Engineer: The target is Peptidase M15A C-terminal domain-containing protein: MLNKYFKRKEFACRCGCGTSTVDAELLQVVTDVREHFGVPVVITSGHRCSNHNRRVGGAASSMHMTGKAADIKVSGVLPSTVATYLEEKYPSQYGIGRYNSFTHIDVRDGKARWRG

The starting binder is a nanobody: EVQLVESGGGVVQPGGSLRLSCAASGFTFSSWYMYWYRQAAGIERELIASIQTDGRIYYVDSVKGRFTISRDNSENTMYLQMNSLRAEDTGLYYCASLDPDDPDYNAEDNIYWGQGTLVTVSS

Structure prediction before any mutation:
């Protein structure tokens, strides 16, 4: 268990290669989401190895490749609501991406906001 | 066997109030997270309120200031006080619960559900 809420395997690369790097700051941000809503948070994409990142069309500098990003769903909560919470809590920090079926969060130096 | 039994649903006029109850059994009530979800026709279930064991509470924006979640650990009962009801509050209200100490409790499949109680807000 990485902490009370999350196992390392939830962040494992979906290709099955076994890599599962999780940055401590990212883990804390996702844990804050879990504690705020009080319901399960599904990590739909965590660490991506370089081969998997390329296959899914990820950027060459993707924060997923260093374990600093997660795509998440919160049980019964719209992705836009999750994104709004993150933007309000971290108004000058992190990358936050708004997608139709998930919310992207990464712990980059600086701030980025986008729609996918 | 975990059981969650909702009651208190009914028909009410706009602006009215209802109090929903969820009677729980088959687990240590004070140690589990409790939730209210709502499902309107043709829509996926929406989390409307949660209450954690340390008293942390979440409400979806559409009900903030109108709904109050609470729990009475001595009666193994959770409540939802619904005030200033609107037509869009119509739906099936589910009590739900999760054991935060289950090693797989972050899995959505481990949520326990009641059968639901219907709330209809209409003139």

Analyst: Every structure and binding outcome here is a model's prediction rather than a measurement.

Engineer: What happens with Arg56 to Lys, Tyr58 to Asn and Tyr105 to Phe in the binder?

Analyst: Predicted affinity falls sharply. Originally, Arg56 in CDR2 forms a salt bridge with target Glu35, Tyr58 rests against target His36 and Phe37, and Tyr105 in CDR3 meets target Tyr5 and Arg34. The variant cannot be placed reliably, so no single replacement takes the blame.

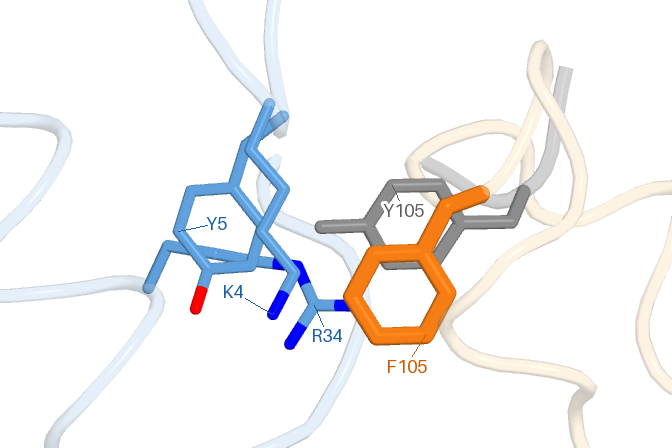
Tyr105 to Phe, with the old side chain gray, the new one orange, and target Lys4, Tyr5 and Arg34 blue. These views use one predicted model apiece and draw its polar contacts as dashes; some don't hold up in repeat predictions, and the text doesn't count them.

Engineer: And Arg56 to Ser with Asp101 to Pro?

Analyst: That ranks far lower than the start, with no dependable binding geometry. Serine cannot supply the charge that pairs with target Glu35. Asp101 has no stable contact to lose, though proline might distort CDR3.

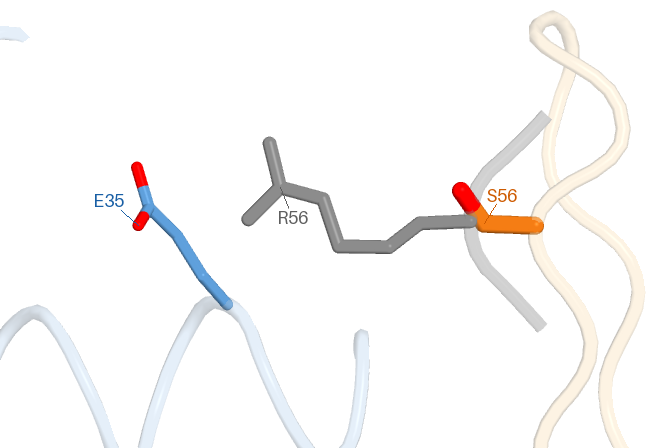
Arg56 to Ser beside target Glu35.

Engineer: What about Gln52 to Thr, Asp104 to Tyr and Ala107 to Ser?

Analyst: They are predicted to impair binding. Gln52 in CDR2 hydrogen-bonds to the target's Glu35 backbone, which the shorter threonine apparently cannot reach. Tyr104 gives up a salt bridge to target Lys7, while position 107 still just grazes target Pro40. The binder's Arg56 also loses its salt bridge.

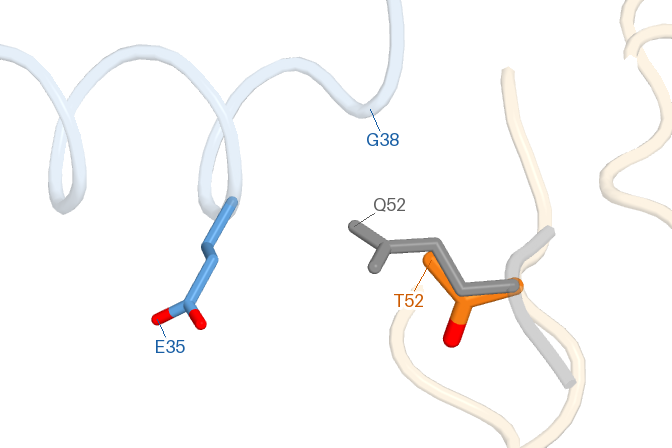
Gln52 to Thr near target Glu35 and Gly38.

Engineer: How do Pro103 to Glu and Tyr105 to His fare?

Analyst: This variant comes out ahead in the prediction and becomes the incumbent, the design to build on. His105 keeps contact with target Tyr5 and trades target Arg34 for Lys4. Position 103 loses a backbone hydrogen bond to target Lys7. Glutamate may suit the nearby lysines, but the contacts don't clearly explain the gain.

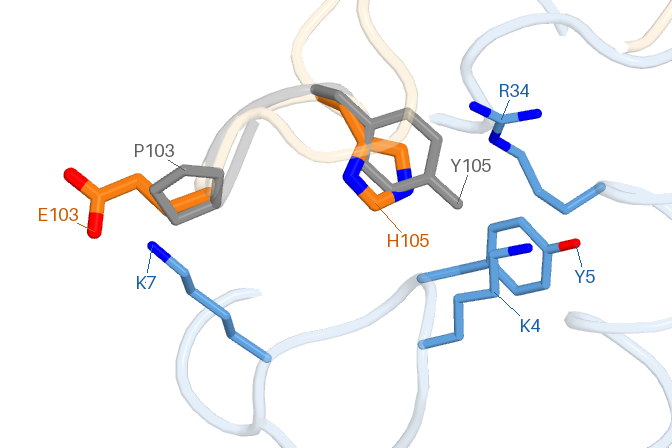
Tyr105 to His and Pro103 to Glu, with target Lys4, Tyr5, Lys7 and Arg34.

Engineer: What follows from Trp32 to Tyr, Tyr33 to Asp and His105 to Ala?

Analyst: Predicted affinity rises, and all three carry forward into the new incumbent. Ala105 still touches target Tyr5, and its backbone now hydrogen-bonds to target Arg34. Target Lys4, formerly against the histidine, pairs with binder Asp101, suggesting that CDR3 settles differently. The CDR1 positions, 32 and 33, make little or no contact but could contribute indirectly.

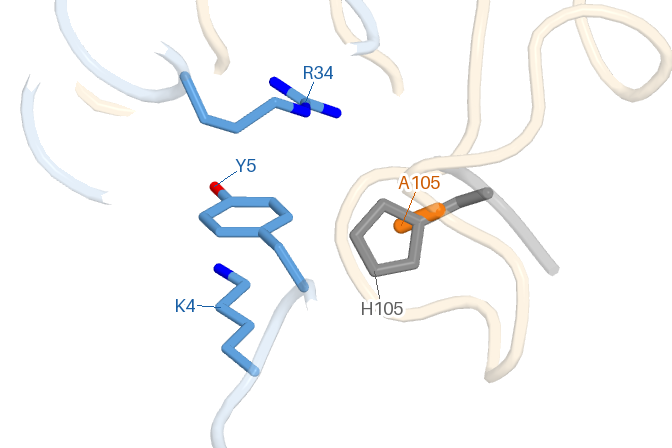
His105 to Ala among target Lys4, Tyr5 and Arg34.

Engineer: And Arg56 to Gln with Ala105 to Leu?

Analyst: It ranks lower than the incumbent. Gln56 keeps a hydrogen bond to the target's Glu35 backbone but loses the salt bridge, and binder Asp101 loses its pairing with target Lys4. Leu105 preserves alanine's contacts, so the missing charge pairs are the likelier cause.

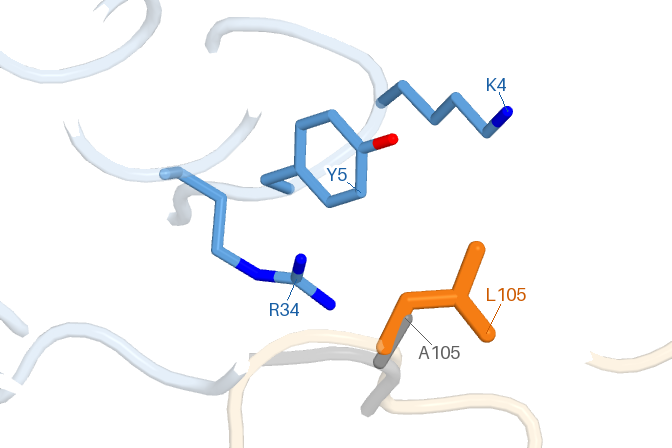
Ala105 to Leu beside target Lys4, Tyr5 and Arg34.

Engineer: What do Gln52 to Leu and Asn106 to Met do?

Analyst: The result is expected to be a much weaker binder, and its placement is uncertain. Asn106 in CDR3 hydrogen-bonds to the target's Glu10, Arg34 and Val41 backbone. Methionine cannot reproduce that polar network, nor can leucine replace the amide of Gln52.

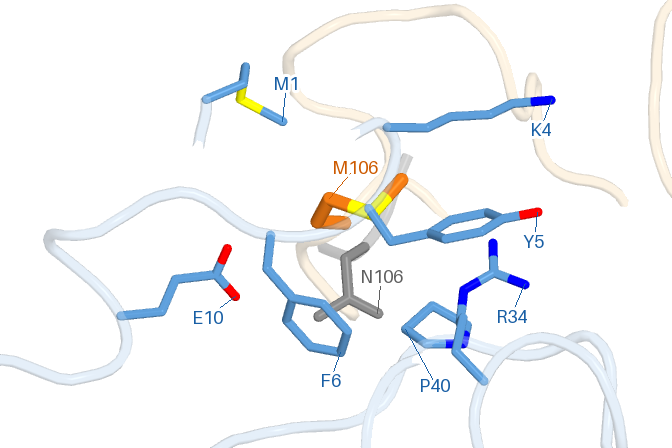
Asn106 to Met, with target residues including Phe6, Glu10, Arg34 and Pro40.

Engineer: How about Asp101 to Tyr and Ala105 to Glu?

Analyst: Predicted affinity falls. Tyr101 touches target Lys4 without pairing charges, and Glu105 leaves target Tyr5 and Arg34 for a salt bridge with target Lys9. Binder Asp33 gains a bridge to target Arg34, but binder Asp104 loses its own. The new pairs apparently don't repay the rearrangement.

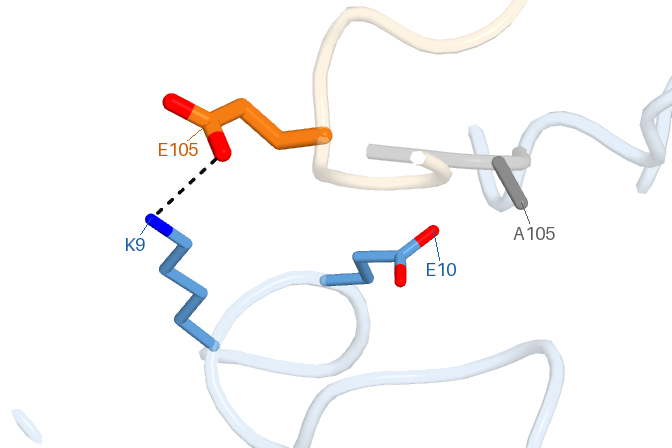
Ala105 to Glu near target Lys9 and Glu10, with the old binder superimposed on the new pose.

Engineer: And Arg56 to Asn with Asn106 to Leu?

Analyst: That comes out far behind in the prediction, without a trustworthy pose. Asn56 lacks the charge for target Glu35, and leucine, though close to asparagine in size, offers no side-chain hydrogen bonds to target Glu10 or Arg34. Either loss could matter.

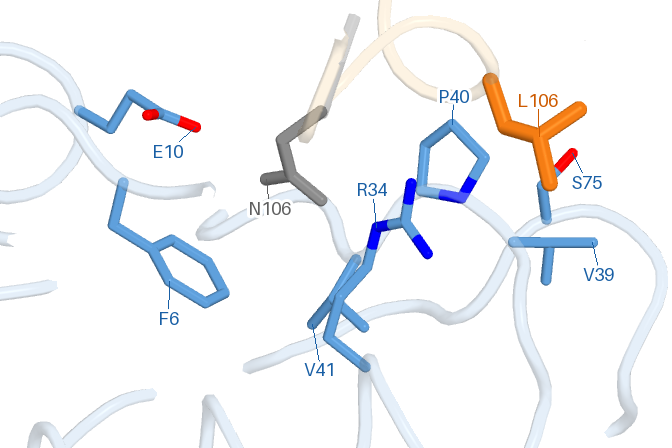
Asn106 to Leu overlaid on the earlier design's pose, near target Glu10, Arg34 and Val41.

Engineer: What about Arg56 to Asn, Leu98 to Gln and Ala105 to Val?

Analyst: These are predicted to impair binding severely. Asn56 holds only the backbone of target Glu35, Gln98 abandons leucine's hydrophobic contact with target Pro40, and Val105 moves to target Glu10. Binder Tyr35 and Tyr37 also lose hydrogen bonds, suggesting a wider shift.

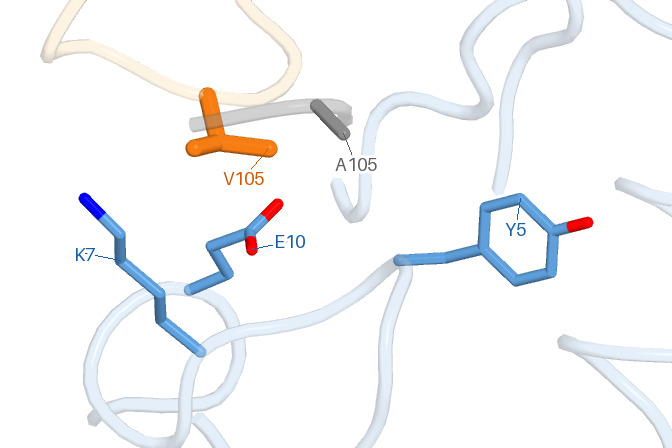
Ala105 to Val with target Tyr5, Lys7 and Glu10, the old binder overlaid on the new pose.

Engineer: How do Asp33 to Leu, Arg56 to His and Glu108 to Phe compare?

Analyst: The variant ranks far lower. His56 makes no lasting contact, and Phe108 lies against target Ser75 without glutamate's hydrogen bond. Framework Tyr37 loses its bond to that serine too, while Leu33 stays peripheral. The losses at target Glu35 and Ser75 probably add up.

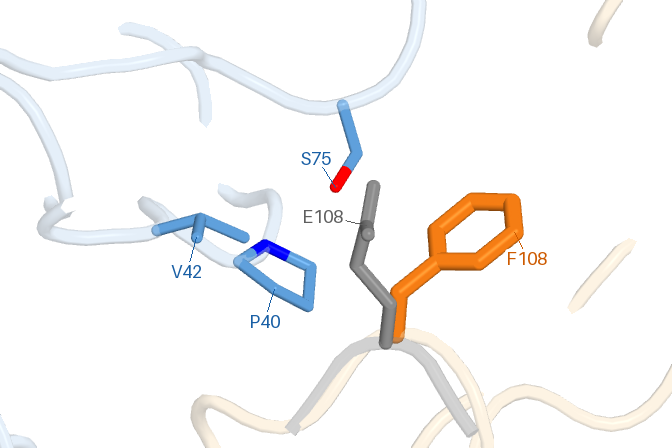
Glu108 to Phe beside target Pro40, Val42 and Ser75.

Engineer: And Glu103 to Tyr, Asn106 to Val and Ile111 to Trp?

Analyst: This is expected to be a weaker binder. Tyr103 settles against target Met1, Phe6 and Lys7, and Trp111 reaches target Val39 as well as Pro40. Val106, however, touches only target Val42. The added aromatic contact seems not to make up for asparagine's hydrogen bonds.

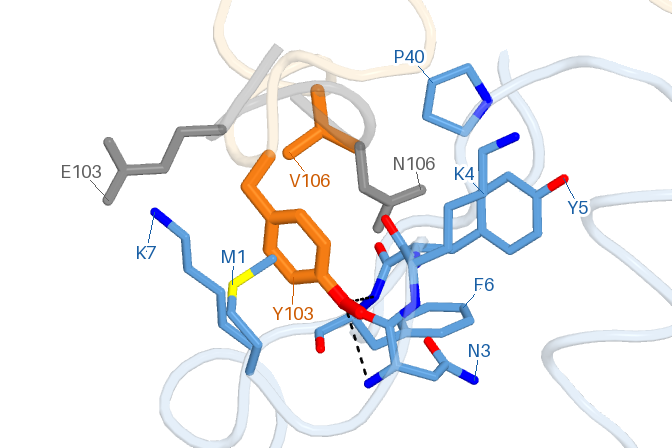
Asn106 to Val and Glu103 to Tyr near target Met1, Phe6, Lys7 and Pro40, with the old binder overlaid on the new pose.

Engineer: What happens with Glu103 to Arg, Asp104 to Thr and Glu108 to Arg?

Analyst: They come out behind in the prediction. Thr104 loses the salt bridge to target Lys7, and Arg108 meets target Pro40 and Val42 but no longer bonds to Ser75. Position 103 remains marginal. A more positive CDR3 plausibly suits this lysine-bearing surface less well.

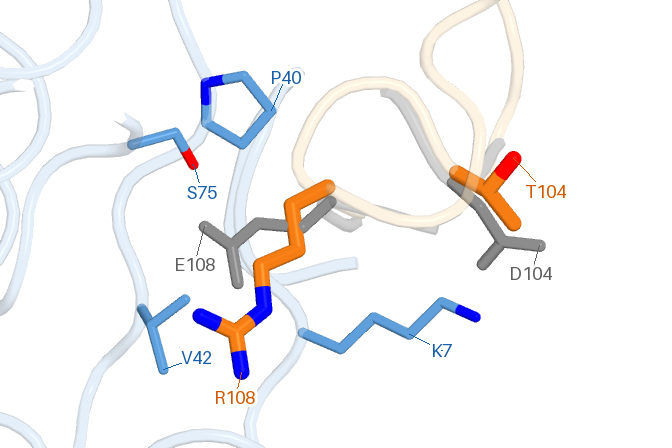
Glu108 to Arg and Asp104 to Thr, with target Lys7, Pro40, Val42 and Ser75.

Engineer: How about Gln52 to Thr, Leu98 to Tyr and Ala105 to Tyr?

Analyst: Predicted affinity falls steeply. Thr52 loses the bond to the target's Glu35 backbone and Tyr105 finds no stable partner, although Tyr98 retains target Pro40. Binder Arg56 and Asp101 lose their salt bridges, so both CDR2 and CDR3 appear disturbed.

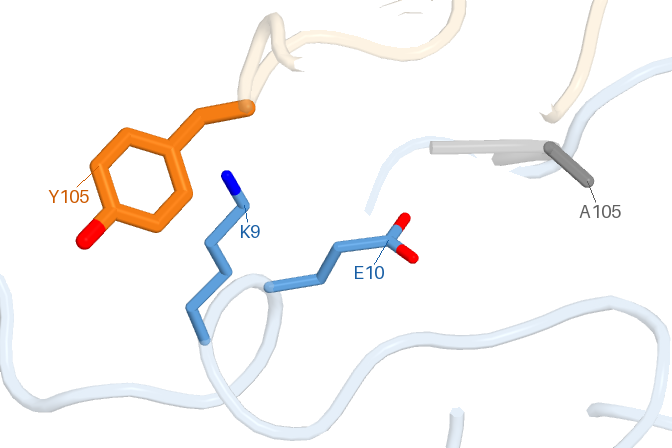
Ala105 to Tyr near target Lys9 and Glu10, with the old binder superimposed on the new pose.

Engineer: And Ser50 to Trp, Tyr58 to Glu and Ile111 to Gln?

Analyst: That ranks much lower, and no reliable complex emerges. Tryptophan may crowd the spot where Ser50 bonds to the target's Phe37 backbone. The other replacements put polar groups where Tyr58 covers target His36 and Phe37 and Ile111 meets target Pro40.

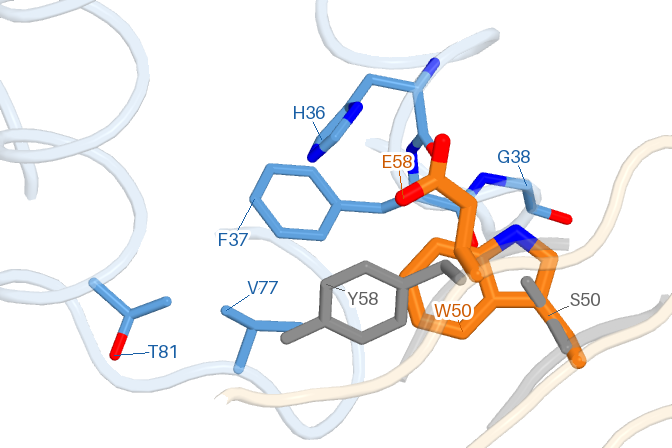
Tyr58 to Glu and Ser50 to Trp overlaid on the earlier design's pose, near target His36, Phe37 and Gly38.

Engineer: What about Tyr58 to Trp, Pro100 to Glu and Ala105 to Tyr?

Analyst: Predicted affinity is about level, so the incumbent stays. Trp58 keeps the contacts with target His36 and Phe37, and Glu100 takes over the bridge to target Lys4 from binder Asp101. Tyr105 retains the backbone bond to target Arg34, so a large residue can apparently fit here.

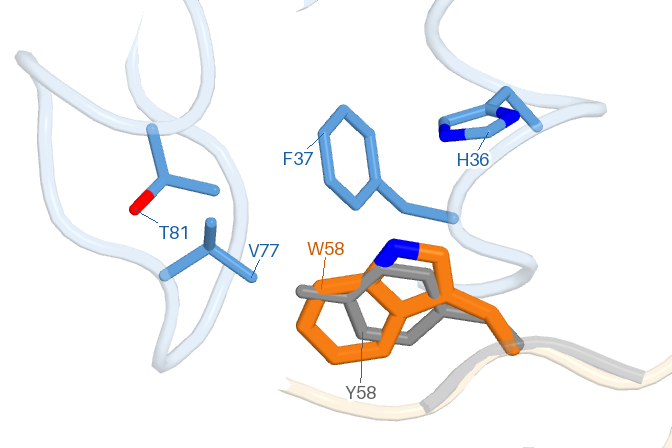
Tyr58 to Trp with target His36, Phe37, Val77 and Thr81.

Engineer: And Arg56 to Gln with Ala107 to Leu?

Analyst: The pair is predicted to impair binding greatly. Gln56 again forfeits the salt bridge to target Glu35, while Leu107, like alanine, only brushes target Pro40. The contacts don't explain why this drop exceeds that of the earlier Gln56 variant.

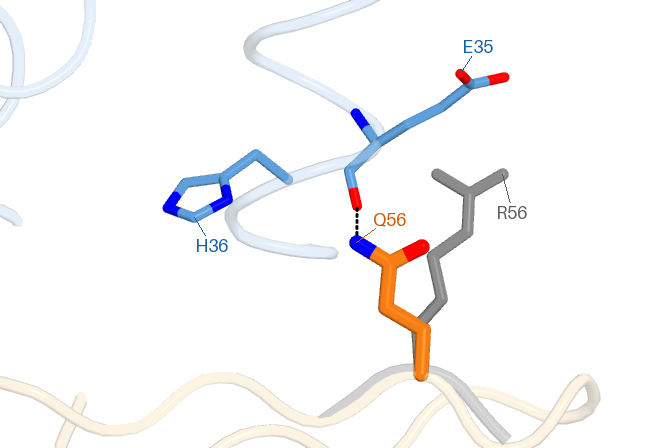
Arg56 to Gln beside target Glu35 and His36.

Engineer: Which design ranks highest overall?

Analyst: The incumbent, which is expected to be a far stronger binder than the start. Its net replacements are Trp32 to Tyr, Tyr33 to Asp, Pro103 to Glu and Tyr105 to Ala, giving: EVQLVESGGGVVQPGGSLRLSCAASGFTFSSYDMYWYRQAAGIERELIASIQTDGRIYYVDSVKGRFTISRDNSENTMYLQMNSLRAEDTGLYYCASLDPDDEDANAEDNIYWGQGTLVTVSS

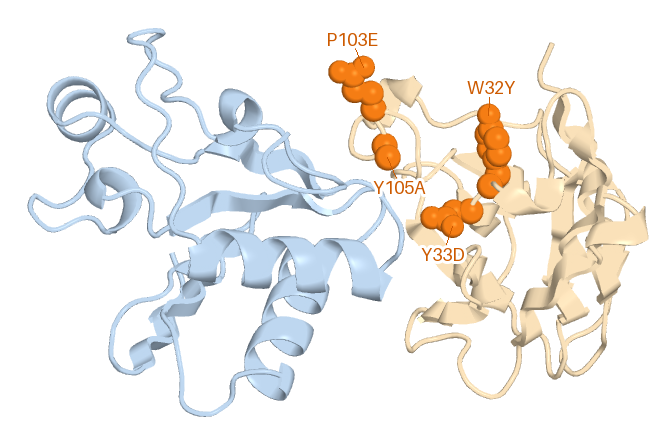
The final complex, with the target pale blue, the binder pale orange and side chains that differ from the start as orange spheres.

Engineer: What does this target want from a binder?

Analyst: Replacements always come in groups here, so individual roles are inferred. The predictions most consistently favor Arg56 against target Glu35, and Asn106 bonding to target Glu10, Arg34 and Val41. Every variant replacing either ranks lower.

In CDR2, they also favor a small polar Ser50, the long amide of Gln52 and an aromatic at 58. In CDR3, they favor acids facing target Lys4 and Lys7, hydrophobic Leu98 and Ile111 around target Pro40, and Glu108 joining framework Tyr37 at target Ser75. Binder Tyr35 and Leu47, never varied, cover target Val39. Alanine suits position 105, where keeping the backbone bond to target Arg34 may matter more than size.

The predictions disfavor removing those charge pairs or exchanging the hydrogen-bonding side chains for hydrophobic ones, even when new contacts appear elsewhere.